# Shaping a minibinder for a putative antidote protein

The target is a putative addiction module antidote protein from Alloscardovia macacae, possibly a single domain of it.

Target sequence: MIFMRKFDPSRHLTSPEAIAAYLNETLKMDDTEAFISALGDVAKAQGMSEIAKRAGVRRESLYKSLSSDGNPQFSTIIKVLNALDVEFDMHPVHSEQPIYA

Starting minibinder, 90 residues: SEEEEFIEKKADEIEEIVEEAVEEYEDEEEKEKKRKKYRRRAIAFFRALYKVLSKNEELLDEALDWMKENPKATYEEVIEFAASKVKKVQ

Computed backbone of the complex, before any changes:
């Protein structure tokens, strides 16, 4: 029984700032699947055909790779990030940054 | 923290999002597995929303004040409010 419009992040990922923030938040999670799903949301928001073209991959392959059941190779992820003009922002595990909720 | 308070104020909406997302599953073990995944995704999105708003301190303050006056506002309505403020300022 569905009473409400489904939550769809792709409808609101229209600015570079929103895209980067969303990807970064999922990347911080100990959950690879969450990041892949977020990447799919972003690619859908930007236009799956255009992102596939820029990444040099087939659109159907990309759609399948970034689906909830997808398991893309890391090279595919890098190509998609480059197509989105997004950079990784990584921190050393041994930094003195607090791990606190 | 202000971010954690923002997320806590949206906790009911986040749980509503999660429960709607898992209604299609019939197996309770699968349902619970999916709840965890959808909750993480929703929390990440709401944290991203906060971070985008926080890039402009005046916008963040206005959005937070507006949310106090509109406690039932959805995330989409918060986004629409913020967008209207950016266009009028620029």
């Amino acid at each position: 029984m569905i009473f409400m419009r489904k939550f769809d992040p792709s409808r609101h990922l229209t600015s570079p700032e929103a895209i980067a923030a969303y990807l970064n938040e999922t990347l911080k999670m100990d959950d690879t699947e969450a990041f892949i799903s977020a990447l799919g949301d972003v690619a859908k928001a930007q236009g799956m055909s255009e992102i596939a073209k820029r990444a040099g991959v087939r659109r159907e392959s990309l759609y399948k790779s970034l689906s909830s059941d997808g398991n893309p190779q890391f090279s595919t992820i890098i190509k998609v990030l480059n197509a989105l003009d997004v950079e990784f922002d990584m921190h050393p595990v041994h930094s003195e940054q607090p791990i606190y909720a | 923290s202000e971010e954690e308070e923002f997320i806590e104020k949206k906790a009911d909406e986040i749980e509503e999002i999660v429960e709607e997302a898992v209604e299609e599953y019939e197996d309770e073990e699968e349902k619970e597995k999916k709840r965890k995944k959808y909750r993480r995704r929703a929390i990440a999105f709401f944290r991203a929303l906060y971070k985008v708003l926080s890039k402009n301190e005046e916008l963040l303050d206005e959005a937070l004040d507006w949310m106090k006056e509109n406690p039932k506002a959805t995330y989409e309505e918060v986004i629409e409010f913020a967008a209207s403020k950016v266009k009028k300022v620029q």

The site combines a loop around target F7 with a helical surface that includes target P9, H12, Y22 and the acidic E25, E33 and D41. Binder helix 2 lies across it, flanked by contacts from helices 1 and 4. All structures and effects here are model predictions, untested by experiment.

Each mutant carries substitutions in the binder and is compared with the baseline, the best design so far.

## 1. K37->M, R40->H and A48->R

Binder K37 forms a salt bridge with target E33, R40 rests on target D31, and A48 sits against target A21 and Y22. Under these substitutions, the predicted interface becomes much weaker. No reliable pose emerges. Losing positive charge near the acids or crowding position 48 could each be responsible.

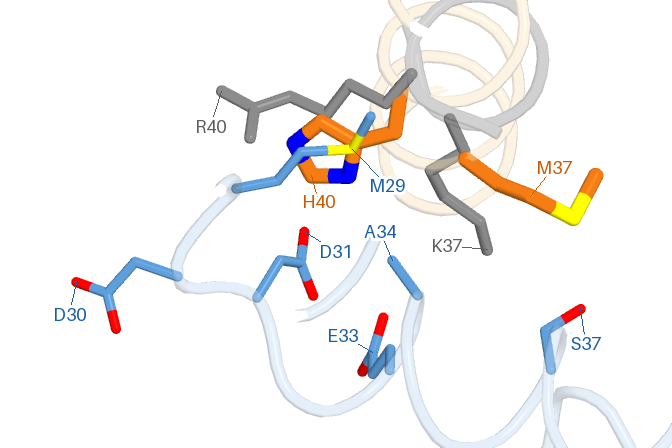
R40->H and K37->M near target M29, D31, E33 and S37, with old side chains gray, new ones orange and target residues blue. Each close-up shows one of several predicted models, with close polar atoms joined by dashes; the text follows the consensus of the predictions, so the two can differ.

## 2. I17->A, A44->F and M67->L

Binder I17 touches target F7, and A44 nestles among target Y22, E25, T26 and M29; M67 has no stable contact. This mutant is predicted to impair binding severely. The model cannot place it with confidence. A phenylalanine ring may not fit at 44, although the other substitutions could contribute.

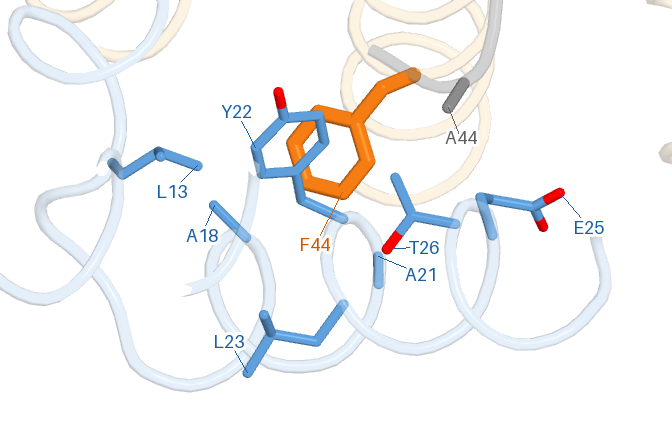
A44->F, overlaid on the earlier pose, near target A21, Y22, E25 and T26.

## 3. E4->D and E16->Y

Neither of these helix 1 glutamates keeps a contact with the target. In silico, the pair looks like a major downgrade. The binding mode becomes uncertain, which the contacts do not explain.

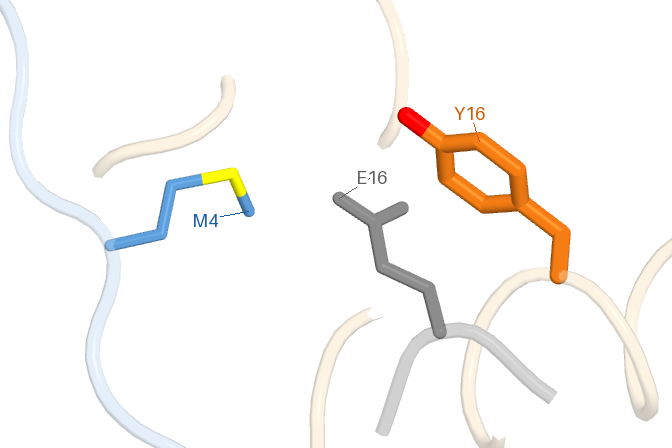
E16->Y near target M4.

## 4. Y75->H

Binder Y75, on helix 4, leans against target F7 and H12. With histidine, the binder's predicted hold loosens greatly. No convincing complex forms. The smaller, more polar ring plausibly covers this aromatic patch less well.

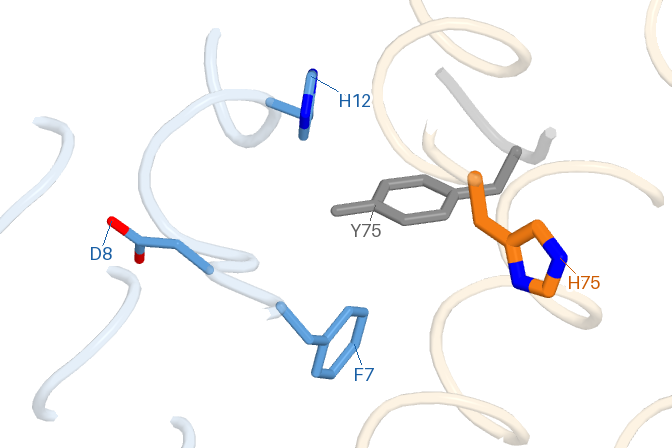
Y75->H, overlaid on the earlier pose, near target F7, D8 and H12.

## 5. M67->K

Binder M67, on helix 3, has no regular partner on the target. Lysine here sends predicted binding far below the baseline. The pose is unresolved, and the contacts offer no reason; a charge might disturb the binder's own packing.

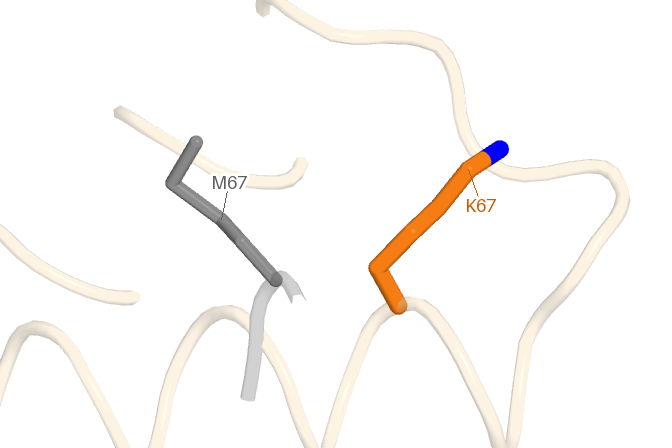
M67->K, with no target residue close enough to draw.

## 6. E20->D and F45->H

Binder E20 grazes target M4, R5 and K6, while F45 lies among target F7, P9, H12 and Y22. Under this pair, the interface is expected to become far weaker. The mutant finds no dependable pose. Polarity at the largely hydrophobic position 45 is a plausible cause, but is not tested separately.

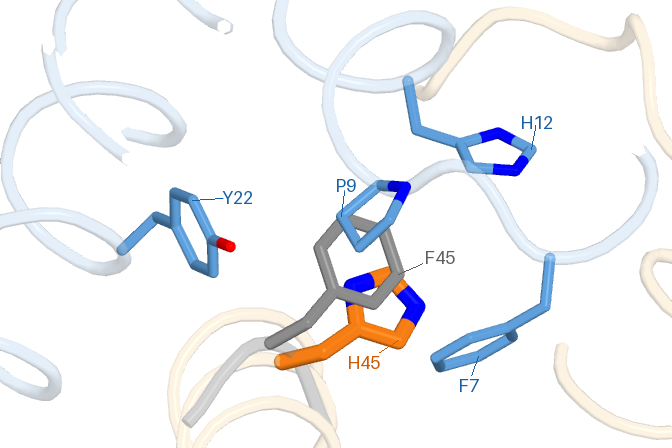
F45->H among target F7, P9, H12 and Y22.

## 7. E4->D, I17->H and E76->S

Binder E4 lacks a stable partner, and I17 touches target F7. E76 forms a salt bridge with target R11 and a hydrogen bond with target H12. This combination is expected to harm binding badly. Its placement is uncertain. Serine cannot make the salt bridge, and histidine is less hydrophobic than isoleucine; either could matter.

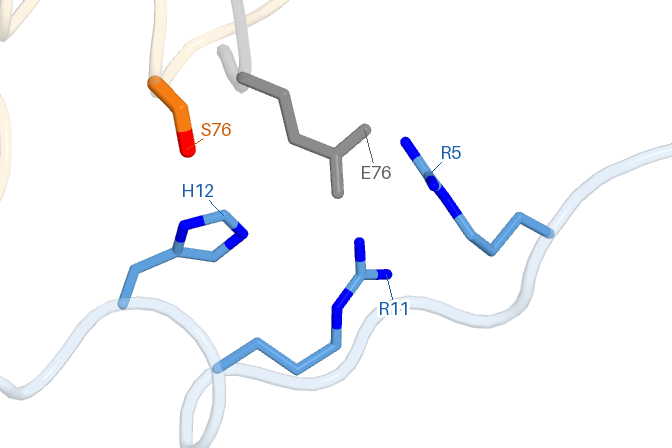
E76->S, overlaid on the earlier pose, near target R5, R11 and H12.

## 8. E16->F and I17->M

Binder E16 makes no lasting contact, whereas I17 meets target F7. The computed result is a steep downgrade. No trustworthy pose remains. Every mutant altering 16 or 17 has fared poorly, but neither position has been changed alone.

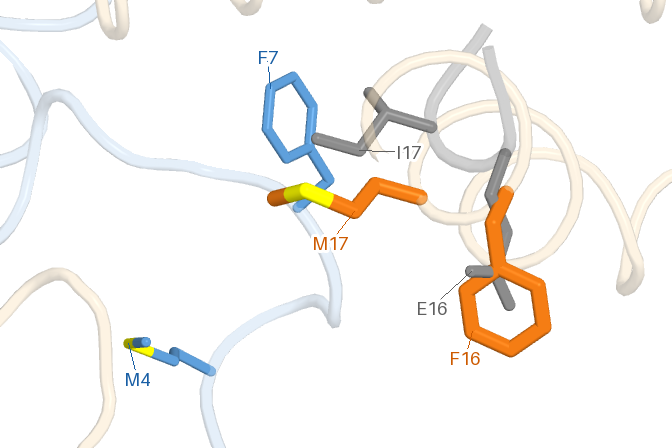
I17->M and E16->F near target M4 and F7.

## 9. F45->V

The ring of binder F45 contacts target F7, P9, H12 and Y22. With valine, the modelled hold tightens, and this mutant becomes the baseline.

The pose shifts, placing V45 against target P9, S10, L13 and Y22. Binder L49 now reaches target L13, Y75 reaches target P9, and E80 reaches target H12. The repulsion between binder E3 and target E25 disappears, as does the salt bridge from binder K37 to target E33. A smaller hydrophobic side chain probably lets the helix settle into a better fit.

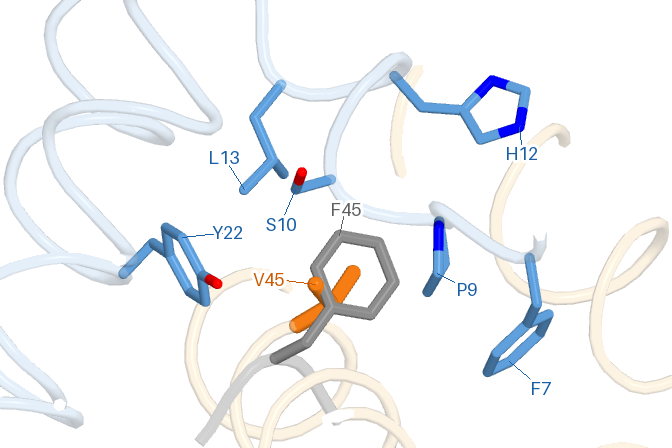
F45->V among target F7, P9, S10, H12, L13 and Y22.

## 10. A44->D, E76->K and E80->N

Binder A44 touches target Y22, E76 pairs with target R11 and H12, and E80 rests on target H12. Predicted binding falls sharply against the baseline. The complex is no longer well defined. Repulsion is a reasonable suspect, since D44 would lie near target E25 and K76 near target R11.

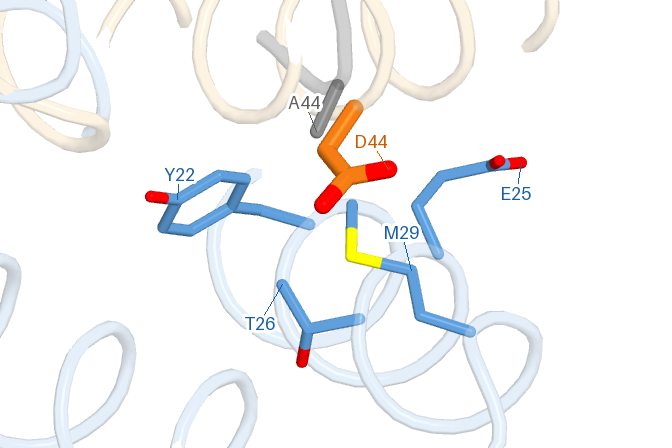
A44->D, overlaid on the earlier pose, near target Y22, E25, T26 and M29.

## 11. K37->I

In the baseline, binder K37 only brushes target S37. Under this substitution, the predicted interface becomes neither stronger nor weaker, and lysine stays. I37 lies against target E33 and A34, and binder K34 gains a hydrogen bond to target S68. However, binder E30 approaches the like-charged target D69, so gains and costs may cancel.

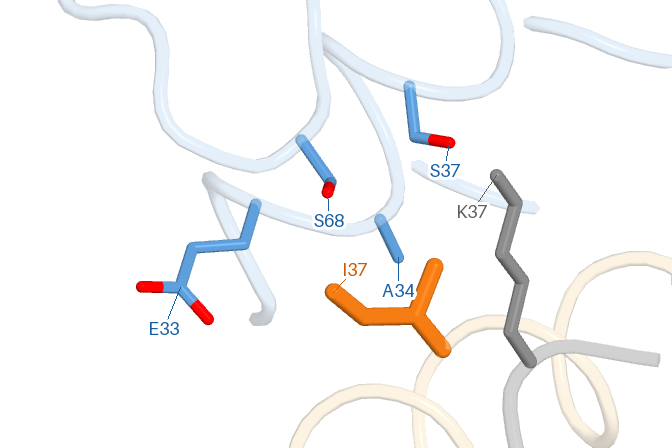
K37->I near target E33, A34, S37 and S68.

## 12. R41->H and K51->R

Binder R41 forms salt bridges with target D8 and D41, touches target P9 and hydrogen-bonds to the backbone of target F7. K51 sits near the like-charged target K28. The pair is predicted to improve binding, and both substitutions enter the baseline.

H41 fits against target Y22, A34 and A38, with a hydrogen bond to the A34 backbone. R51 remains near target K28 but gains a salt bridge to target E25. Binder K33 and K37 also form polar contacts with target E33 and S37, respectively. Compact packing at 41 and arginine's reach at 51 may both help; their shares cannot be separated.

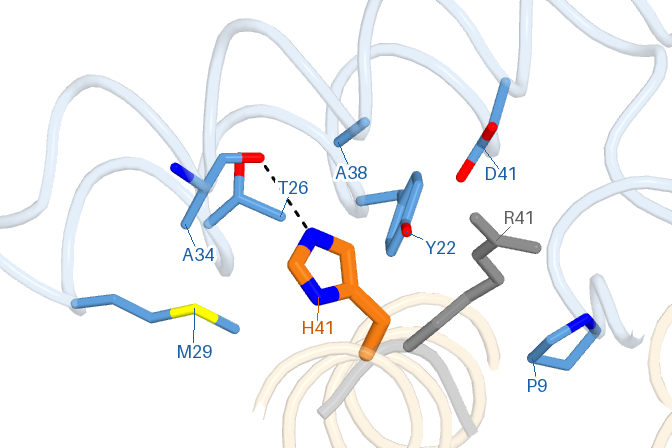
R41->H near target Y22, A34, A38 and D41.

## 13. I79->A

Binder I79 presses on target H12. In silico, alanine looks like a large downgrade. A79 keeps no target contact, binder A42 leaves target F7, and binder H41 trades its backbone hydrogen bond for one to target Y22. Hydrophobic bulk at 79 apparently supports the wider interface.

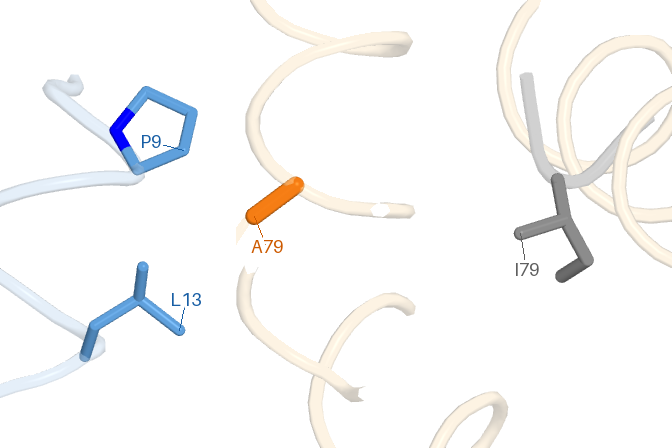
I79->A near target P9 and L13, with the old binder overlaid on the new pose.

## 14. K36->R

Binder K36 has no persistent target contact. With arginine, the predicted hold is essentially unchanged, so the baseline stands. R36 does form a salt bridge with target D31, but an ion pair exposed to water often adds little.

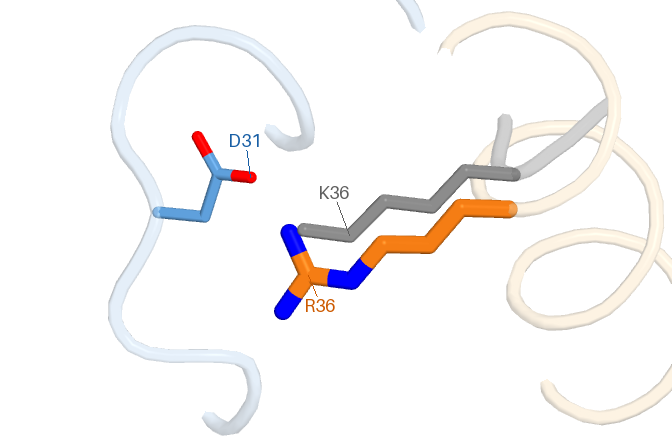
K36->R beside target D31.

## 15. K33->R, V45->L and I79->V

Binder K33 pairs with target E33, V45 contacts target P9, S10, L13 and Y22, and I79 touches target H12. Predicted binding is about level with the baseline, which is retained. R33 preserves the salt bridge, and L45 exchanges target S10 for H12. V79 still reaches target H12, unlike alanine. These conservative changes seem to preserve the necessary chemistry.

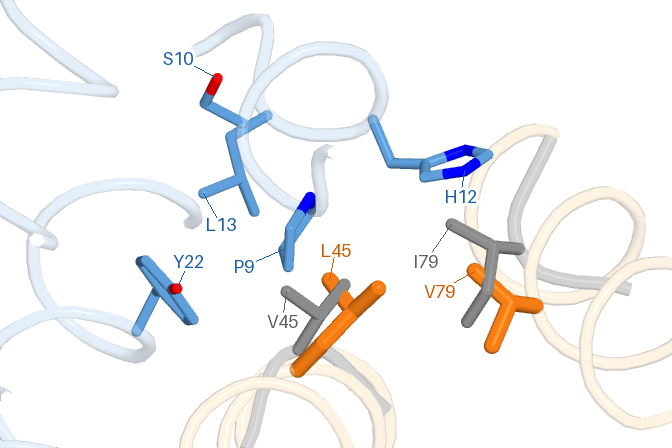
V45->L and I79->V near target P9, H12, L13 and Y22.

## 16. E24->A, K37->A and E76->D

Binder E24 skims target K6, K37 bonds with target S37 and D41, and E76 engages target R11 and H12. Under these substitutions, the computed interface becomes weaker. Neither alanine holds a contact. D76 keeps the salt bridge and hydrogen bond but loses packing against target H12, while binder H41 loses its backbone hydrogen bond. Several small losses may add up.

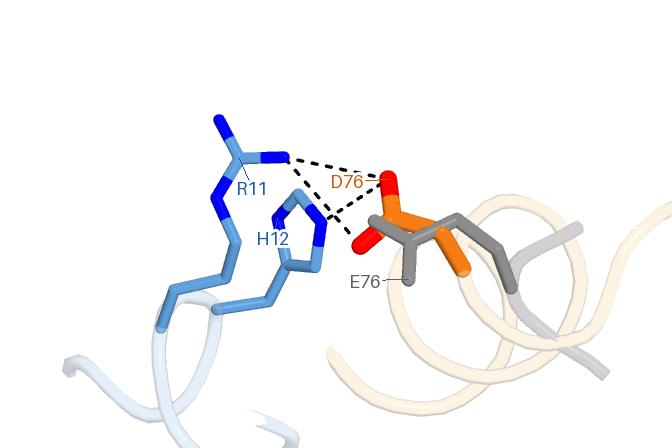
E76->D beside target R11 and H12.

## 17. A48->M

Binder A48 lies close against target A21 and Y22. Methionine is predicted to impair binding greatly. No credible pose is found. This single substitution suggests there is little room between the helices, consistent with the result for the mutant containing R48.

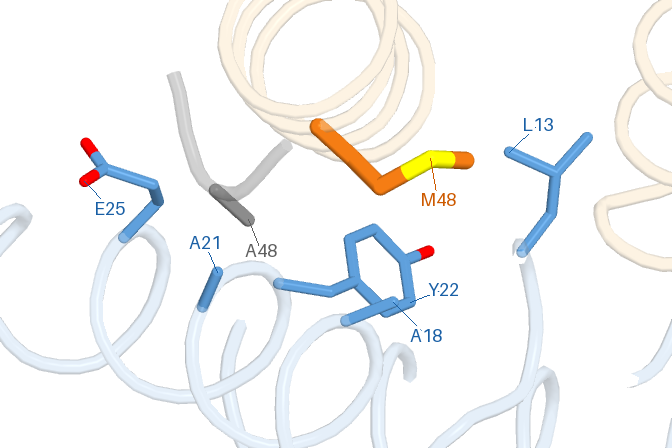
A48->M near target A18, A21, Y22 and E25.

## 18. R40->I, A44->K and E76->N

Binder R40 touches target M29 and forms a salt bridge with target D31. A44 meets target Y22, and E76 engages target R11 and H12. Computationally, this is a severe downgrade. The docking becomes unreliable, possibly because the mutant both removes charge pairs and crowds position 44.

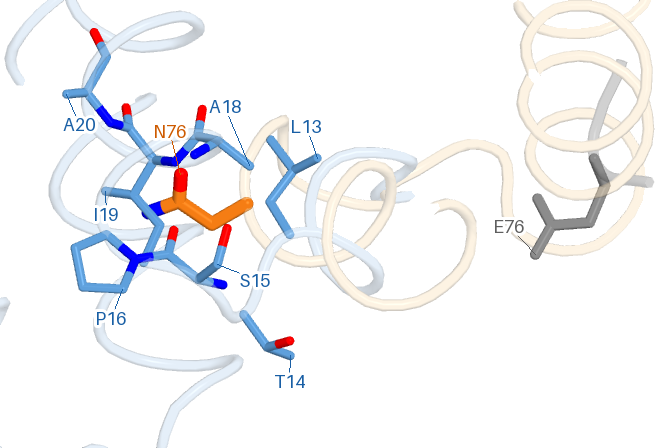
E76->N, overlaid on the earlier pose, near target L13, T14, S15 and A18.

## 19. K37->I, R40->K and V45->L

Binder K37 bonds with target S37 and D41, R40 contacts target M29 and D31, and V45 meets target P9, S10, L13 and Y22. With these substitutions, the predicted hold tightens, and all three are kept.

I37 rests on target E33 and A34. K40 retains its predecessor's contacts and adds target A34, while L45 lies against target P9, H12 and Y22. Binder I43 also reaches target M29. Better packing along helix 2 is a likely explanation. I37 and L45 appeared earlier in neutral mutants, but the backgrounds differ, so K40 cannot take sole credit.

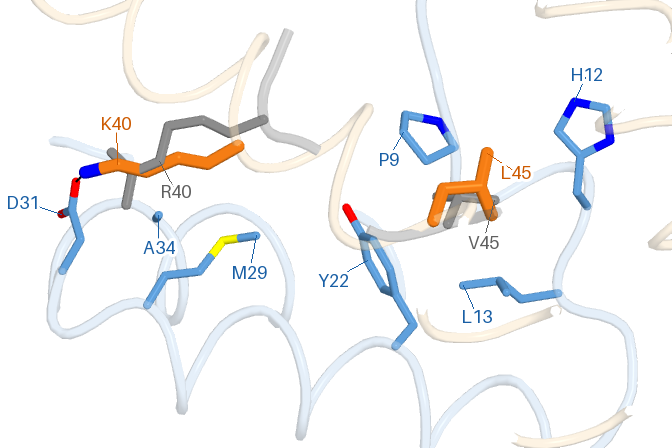
V45->L and R40->K near target P9, H12, Y22, M29, D31 and A34.

## What the target wants

Mutant 19 is the best design overall, with a confidently modelled interface and predicted binding far better than the start. It carries K37->I, R40->K, R41->H, F45->L (by way of valine) and K51->R.

Final sequence: SEEEEFIEKKADEIEEIVEEAVEEYEDEEEKEKKRKIYRKHAIALFRALYRVLSKNEELLDEALDWMKENPKATYEEVIEFAASKVKKVQ

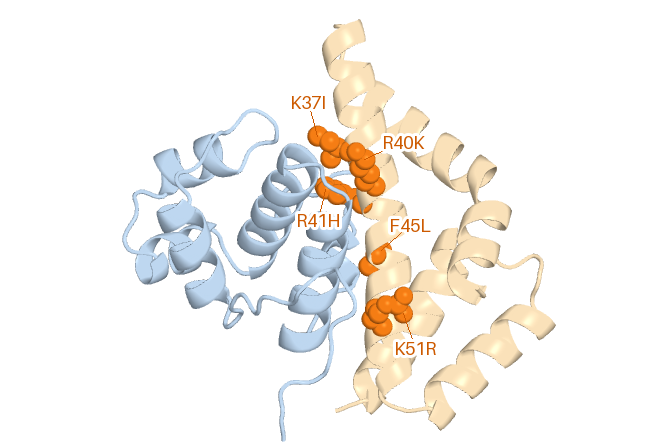
The final complex, with the target pale blue, the binder pale orange and side chains that differ from the start as orange spheres.

The predictions favor a close-fitting helix 2 across target Y22. They support alanine at binder position 48 and probably at 44, although 44 was only changed in combination. Position 45 suits an aliphatic side chain, valine or leucine, facing target P9 and Y22. In the best design, binder I37 and H41 cover the region around target A34, while K40 and R51 offer positive charges to target D31 and E25.

On the flanks, the models favor isoleucine or valine at binder position 79 against target H12, tyrosine over histidine at 75 and, less certainly, isoleucine at 17 against target F7. Every mutant replacing binder E76 fares worse, though none isolates it and it is not among the final design's contacts.

The predictions argue against bulk or charge at 44 and 48, alanine at 79, and lysine at 67, even though that position lies outside the interface. They also show that an extra salt bridge, as at 36, need not improve a design.